The target was a bacterial thioesterase.

Target sequence: MNNEEMKAYLQSIIARTPFAASLGAEVLSISPGNVELCIPVVPEKVHQHHGFVHGAVIGFVADSACAWAAGSVAGDVVTSEYKLNLLAPATGEKIIGVGSVIKASSRSVVSKAEIYSERANERKLVAFAVATIMKVETK

Starting binder sequence: HNSFFFLDLDDPEDLETVLEVMSEMEEVVTRGFRDDGYSEEEAEEMTRAIMKSNFGAELVDDFLQ

Predicted starting complex, target first:
Amino acid sequence: MNNEEMKAYLQSIIARTPFAASLGAEVLSISPGNVELCIPVVPEKVHQHHGFVHGAVIGFVADSACAWAAGSVAGDVVTSEYKLNLLAPATGEKIIGVGSVIKASSRSVVSKAEIYSERANERKLVAFAVATIMKVETK
Amino acid sequence: HNSFFFLDLDDPEDLETVLEVMSEMEEVVTRGFRDDGYSEEEAEEMTRAIMKSNFGAELVDDFLQ
Repeated sequence: MNNEEMKAYLQSIIARTPFAASLGAEVLSISPGNVELCIPVVPEKVHQHHGFVHGAVIGFVADSACAWAAGSVAGDVVTSEYKLNLLAPATGEKIIGVGSVIKASSRSVVSKAEIYSERANERKLVAFAVATIMKVETK
Repeated sequence: HNSFFFLDLDDPEDLETVLEVMSEMEEVVTRGFRDDGYSEEEAEEMTRAIMKSNFGAELVDDFLQ
């Protein structure tokens, strides 16, 4: 499967995943071990009461970026654990998740995610995550 | 602190993975703070604190030595 086919496949999975679809998640790019995704900042949906993007929404981006990067090399996967470091308030027009595989093993993948807020085509790092992603047994 | 997630720090391969995670985090997070307008010294101090929260002080001190 080439990168464009992989991107189209992931977009179809997102369209069938109510939570991801409700946030307007889109795949910007994908290649083996790497993914870039975004969600639009729609204040009514994603802001917490101080006017910043809710940490749980940042967590969705982090989890998805880590898991989708892992899935691009490992097939069916599920997140076992992740740690999210919230580094700055997220206030832009889009939230960008950049996921990368650090190490793929026989049963698991260690991935990282860099999470940015974007305004006027400028990205600001707002979070960093590391995750252990487990391969799903294929039978 | 002989482990990080499922990784065994006494296993050389797992230690190498943890060190790579630490290297990626240090580079990305420090650059993020510099881009936010912090001085190099400030960015390094804030990054070190976050890394210690993730990996423990001893491992971080040895890594950044």

All structures and binding changes were predicted by a computational model, not measured.

## Design 1

F5L and E20L altered binder loop residue F5, which lay against target E81, Y82, K83, V130 and A131, and first-helix E20, which touched target I102. The predicted binding outlook was positive, and this design became the incumbent. L5 lost target K83 but gained a backbone hydrogen bond to T132. L20 plausibly suited nonpolar I102 better than glutamate had, although neither mutation was isolated.

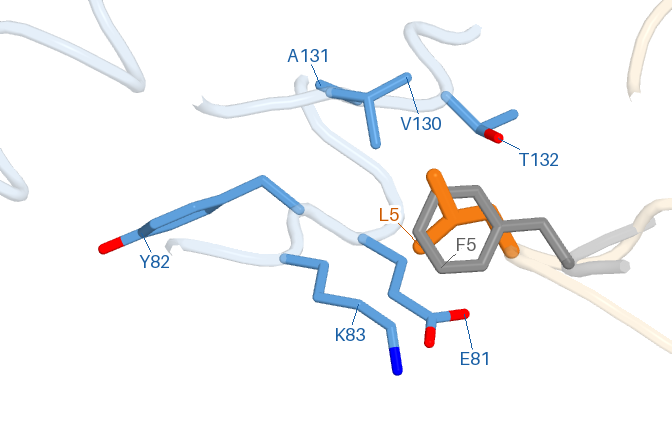
F5L beside target E81, K83, V130 and T132, with the old side chain gray, the new orange and target residues blue. In every panel, a dashed line is a polar contact in that particular model; the text follows the consensus of the predictions, so the two can differ.

## Design 2

L5F reverted the loop residue bonded to target T132, and V28Q replaced a valine touching target E114, L125 and F128. Upon mutation, the modelled complex formed far less readily. The T132 bond disappeared and Q28 lost L125, suggesting that a long polar side chain fitted this largely hydrophobic patch poorly.

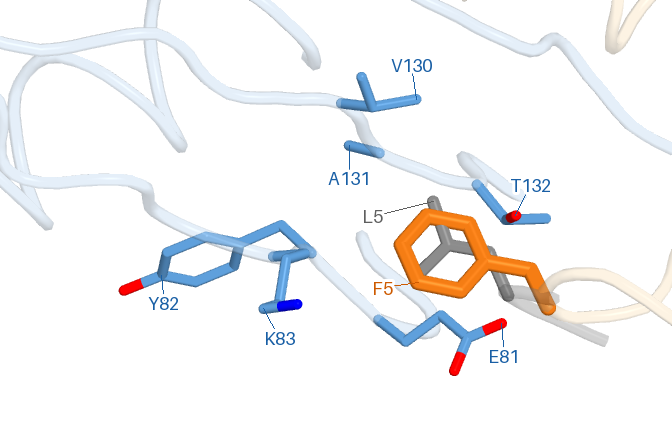
L5F beside target E81, K83, V130 and T132.

## Design 3

L5G and F6M changed loop residues near target E81, while L20I and M25S changed the partners of target I102 and F128. As a result, predicted affinity decreased sharply. G5 only grazed E81, and M6 shifted to target T132 and M134. Both helix positions kept their partners, but glycine and serine probably buried less surface.

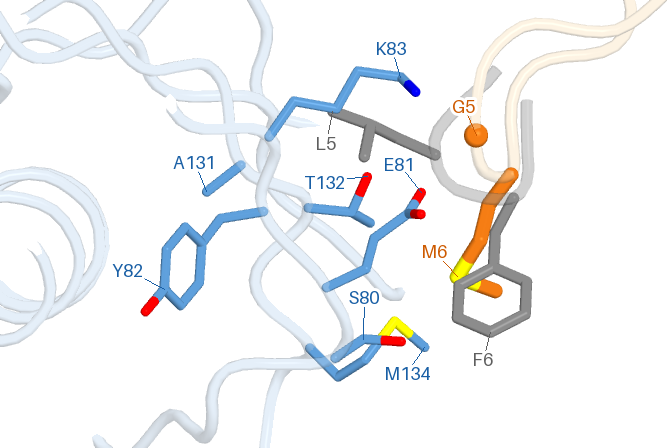
L5G and F6M beside target S80, E81, T132 and M134.

## Design 4

L5H, L7F, T17F and M25A replaced residues that together covered a target surface including K103, V110, F128 and V130. The computed outlook was strongly negative. The binder could not be placed reliably, so contacts offered no explanation.

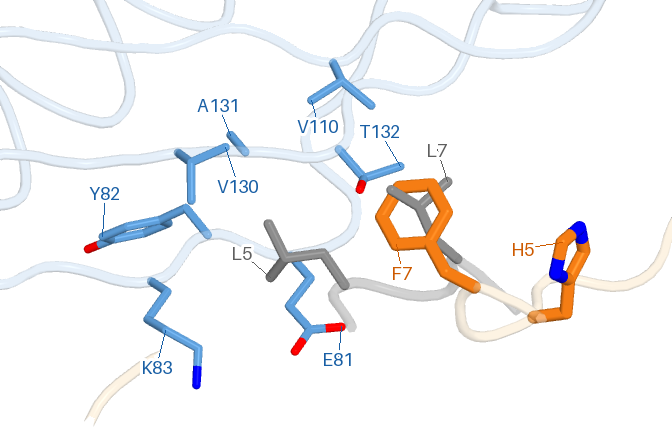
L5H and L7F, overlaid on the incumbent's pose, beside target E81, V110 and V130.

## Design 5

L5I altered the leucine beside target V130 and T132, and V29A shortened a valine resting on target L87 and F128. With these mutations, the complex was predicted to form much less readily. I5 made only a backbone hydrogen bond to target E81, and A29 had no stable partner. Lost hydrophobic packing at either site could have been responsible.

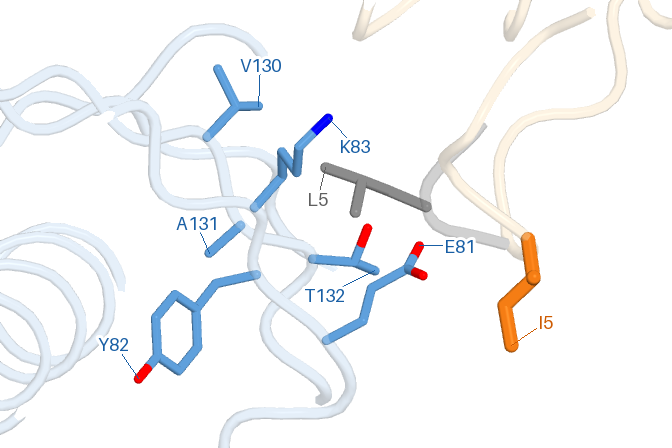
L5I beside target E81, V130 and T132.

## Design 6

V21I enlarged a residue touching target I102 and V130, while E24I removed a salt bridge to target K112. Predicted affinity held, and the incumbent stayed. I21 kept its partners and I24 additionally reached target F128, perhaps offsetting the loss of both the salt bridge and L5's bond to target T132.

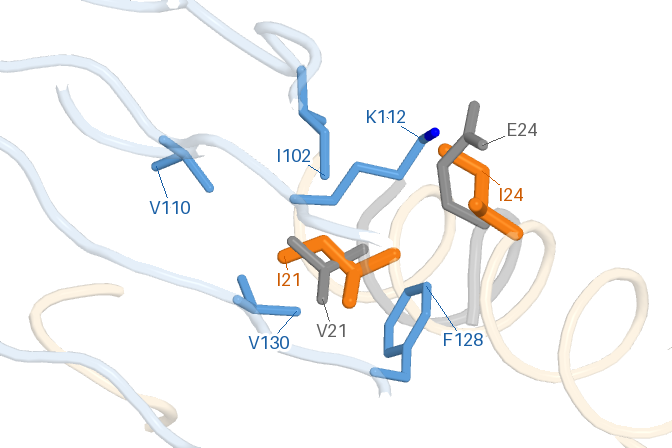
E24I and V21I beside target I102, K112, F128 and V130.

## Design 7

F4N and L5F changed loop residues lying on target V130, D8S changed one without a stable partner, and V28T added a hydroxyl near target E114. The modelled outlook was negative. T28 kept its packing and hydrogen-bonded to E114, but N4 abandoned target K83 and V130, a loss that may have outweighed the new bond.

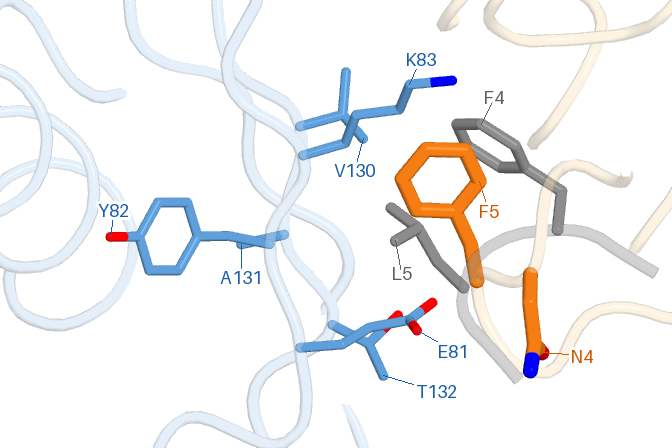
L5F and F4N beside target E81, K83 and V130.

## Design 8

L5S and F6H made the loop near target E81 more polar, while L20F and E24Y introduced rings where the helix touched target I102. Upon these changes, the computed complex formed far less readily. S5 hydrogen-bonded to E81 but lacked leucine's packing, F20 only brushed I102, and Y24 could not salt-bridge target K112. Each loss may have contributed.

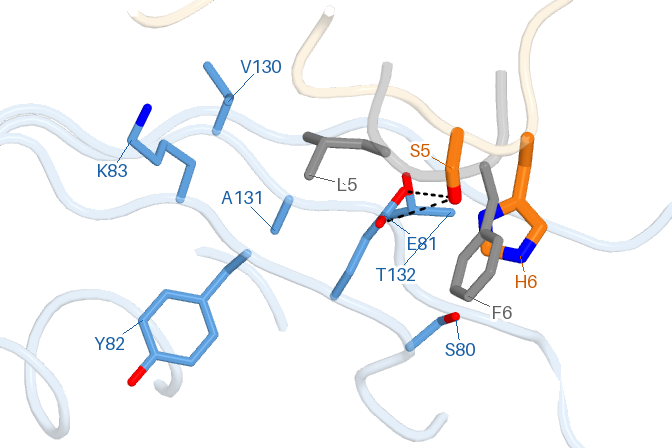
L5S and F6H beside target S80, E81 and T132.

## Design 9

F4Q and L5Y altered contacts with target V130, E24W replaced the partner of target K112, and I50T changed a second-helix residue on target N85 and L87. Expected affinity fell steeply as a result. Although W24 packed broadly, Q4 left V130 and T50 moved to target F128, suggesting that added bulk could not replace the original contacts.

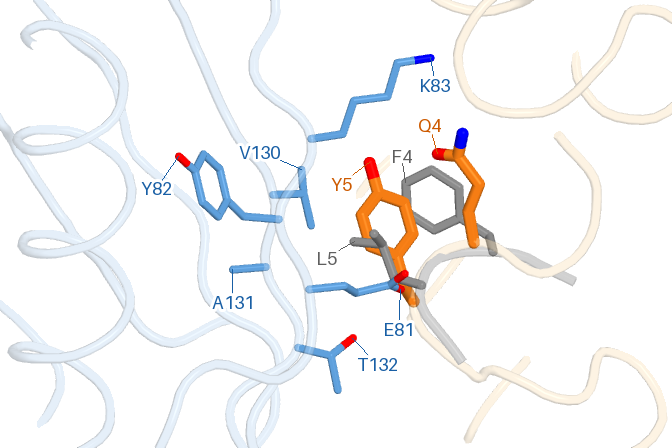
L5Y and F4Q beside target E81, K83, V130 and T132.

## Design 10

F6K replaced a ring lying on target S80 and E81, and G32R replaced a glycine grazing target L125. The predicted outlook was strongly negative. K6 hydrogen-bonded to S80, while R32 engaged L125 but approached target K124, where like charges probably repelled. Binder V29 also lost target F128.

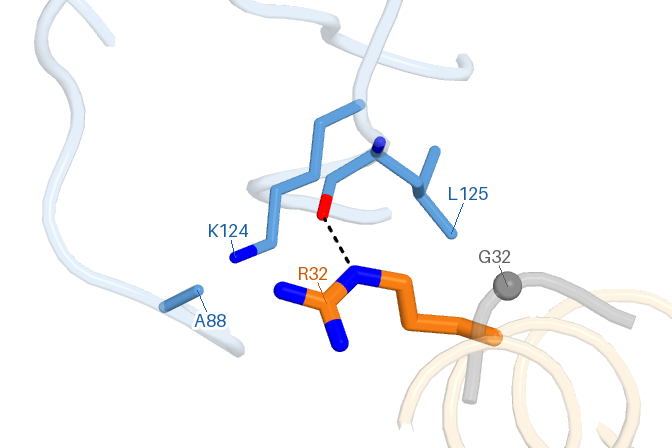
G32R beside target A88, K124 and L125.

## Design 11

V21A trimmed a contact with target I102 and V130, while L19Q, E26R and E27R changed residues without stable partners. After mutation, the modelled complex formed more readily, making this design the incumbent. Binder S3 gained a backbone hydrogen bond to target K83, yet A21 and L5 lost packing and R27 approached the like-charged target K112. The contacts did not readily explain the gain.

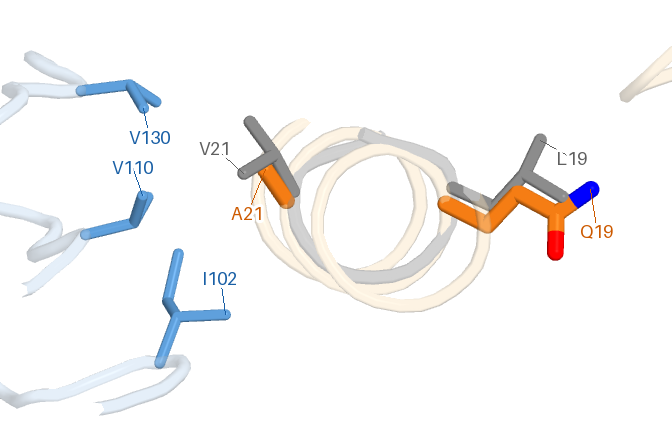
V21A and L19Q with target I102, V110 and V130.

## Design 12

N2R changed an unengaged residue, F4V and F6G removed rings from target K83/V130 and S80/M134 respectively, and E13D shortened the salt-bridge partner of target K103. Predicted affinity consequently increased, and all four mutations were carried forward. L5 regained target V130 and its bond to T132, while binder E16 took over the salt bridge. Smaller neighbours may have let L5 settle against the target strand.

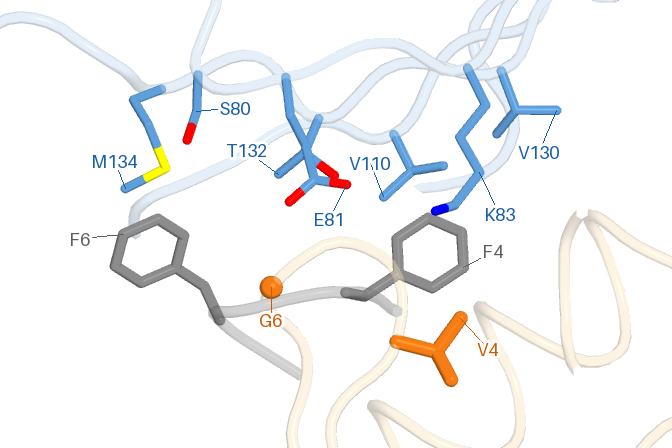
F4V and F6G beside target S80, K83, V130 and M134.

## Design 13

L5N replaced the leucine on target V130, and V28M lengthened the residue on target E114, L125 and F128. The computed outlook was negative. N5 hydrogen-bonded to target K83 but left V130, and M28 lost L125. The polar bond apparently did not repay the lost nonpolar packing.

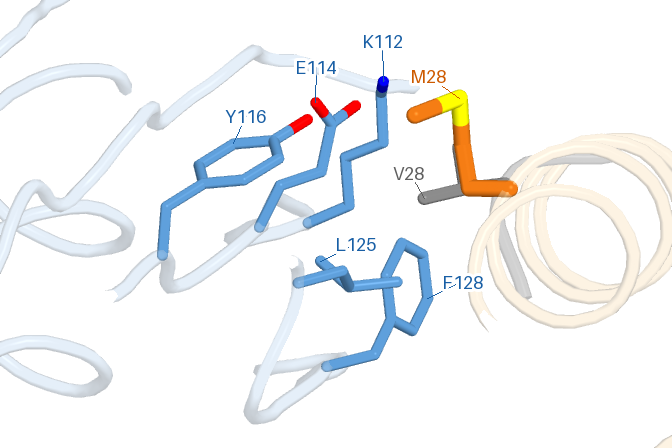
V28M beside target E114, L125 and F128.

## Design 14

R34L, D36A, E40K and K52Q altered peripheral residues, of which only D36 brushed the target, at K124. The complex was predicted to form about as readily, and the incumbent remained. None of the replacements made a lasting contact, which probably explained their neutrality.

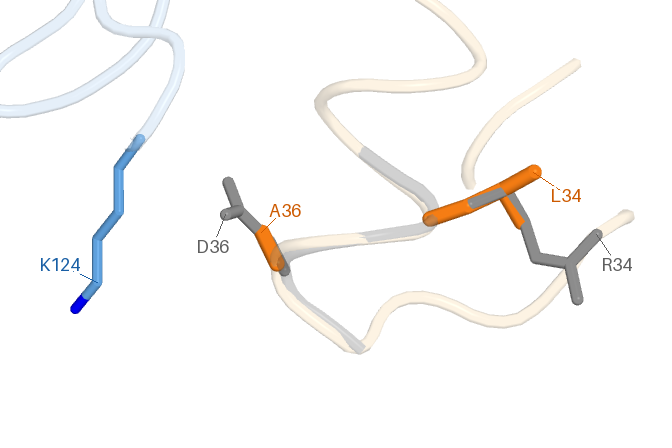
D36A and R34L with target K124.

## Design 15

L7Q and G32A changed residues grazing target V110 and L125, V29F enlarged the valine on target L87 and F128, and N54Q extended the partner of target K83 and N85. As a result, modelled affinity decreased greatly. F29 reached N85 and Q54 lost K83, while binder I50 lost N85 and V28 lost L125. The ring may have crowded its neighbours.

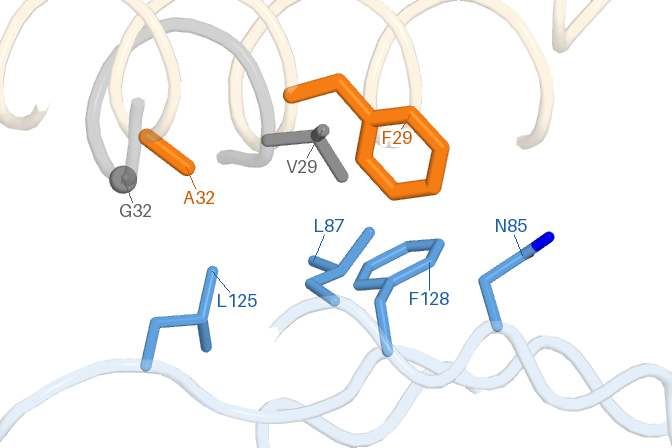
V29F and G32A beside target N85, L87, L125 and F128.

## Design 16

D13E lengthened a residue just reaching target K103, and R31M changed one without a stable partner. The predicted outlook was neutral, so neither was kept. E13 recovered the K103 salt bridge as binder E16 lost it, apparently an even exchange.

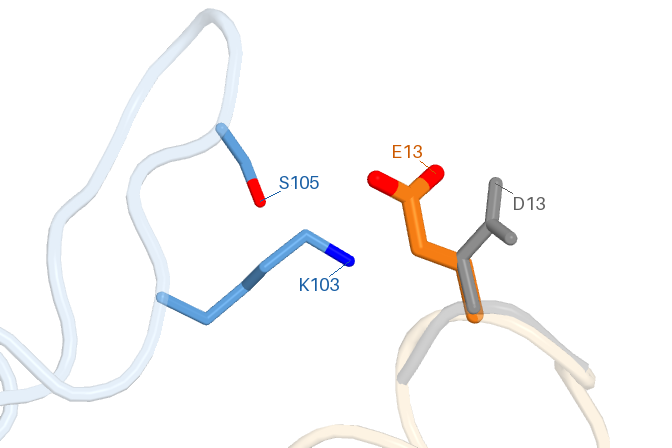
D13E beside target K103 and S105.

## Design 17

L5R replaced the leucine engaging target V130 and T132, and R27F removed a positive charge near target K112. Upon mutation, the computed complex formed about as readily, leaving the incumbent in place. R5 salt-bridged target E81 and still touched V130, its long aliphatic stem perhaps substituting for leucine. F27 found no lasting partner.

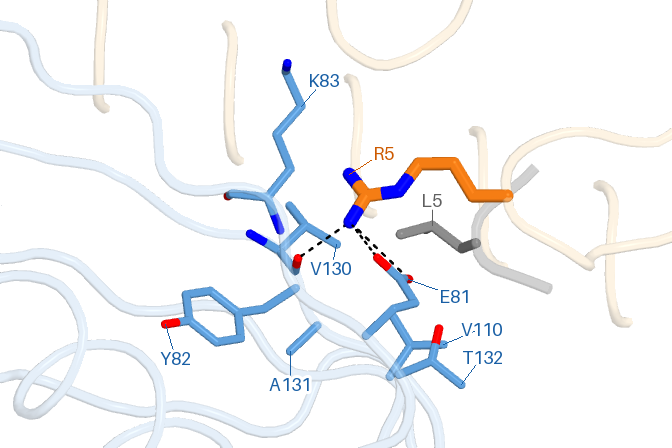
L5R beside target E81, V130 and T132.

## Design 18

G6S changed a glycine skimming target E81, while L20V, E24S and M25A shortened the partners of target I102, K112 and F128. Expected affinity decreased as a result, and the mutations were discarded. S6 hydrogen-bonded to E81, but S24 offered K112 a hydrogen bond instead of a salt bridge, and the smaller helix residues probably buried less surface.

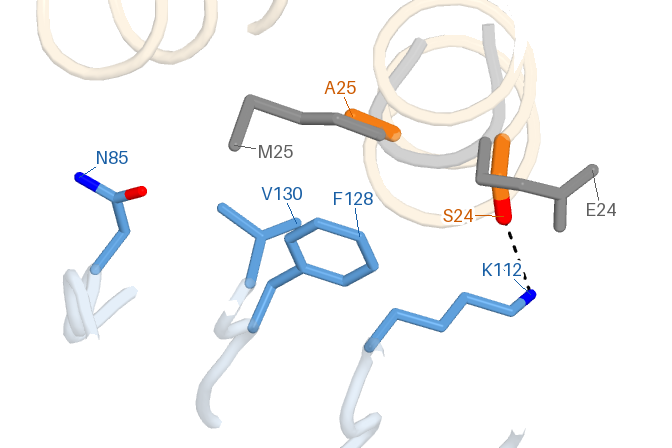
E24S and M25A beside target N85, K112, F128 and V130.

## The final design and the target's preferences

Design 12, which accumulated the mutations of designs 1, 11 and 12, was best overall. It was predicted to bind far better than the starting binder, through a confidently modelled interface.

Final binder sequence: HRSVLGLDLDDPDDLETVQLAMSEMRRVVTRGFRDDGYSEEEAEEMTRAIMKSNFGAELVDDFLQ

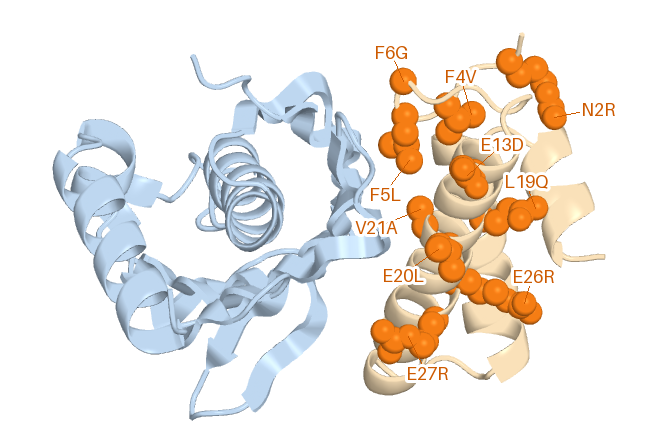
The final complex, with the target pale blue, the binder pale orange and side chains differing from the start as orange spheres.

The predictions favored moderately sized nonpolar side chains laid across the target's strands: binder L20 on I102, M25 on F128, V28 on L125 and F128, and V29 on L87 and F128. In the binder's loop they favored L5, with small neighbours, packed against target V130 and backbone-bonded to T132, although arginine was tolerated alongside R27F.

Around this core, the favored designs paired target K103 with a glutamate at binder position 13 or 16, and target K112 with E24, where isoleucine was tolerated alongside V21I. They also retained binder T17 against target K103 and V110, I50 against N85, and N54 hydrogen-bonded to N85.

The predictions disfavored designs with glycine or small polar residues at binder position 5, a shortened M25, replacements for V28 or V29, or arginine at position 32 beside target K124. Because mutations always arrived in groups, each of these preferences remained an inference.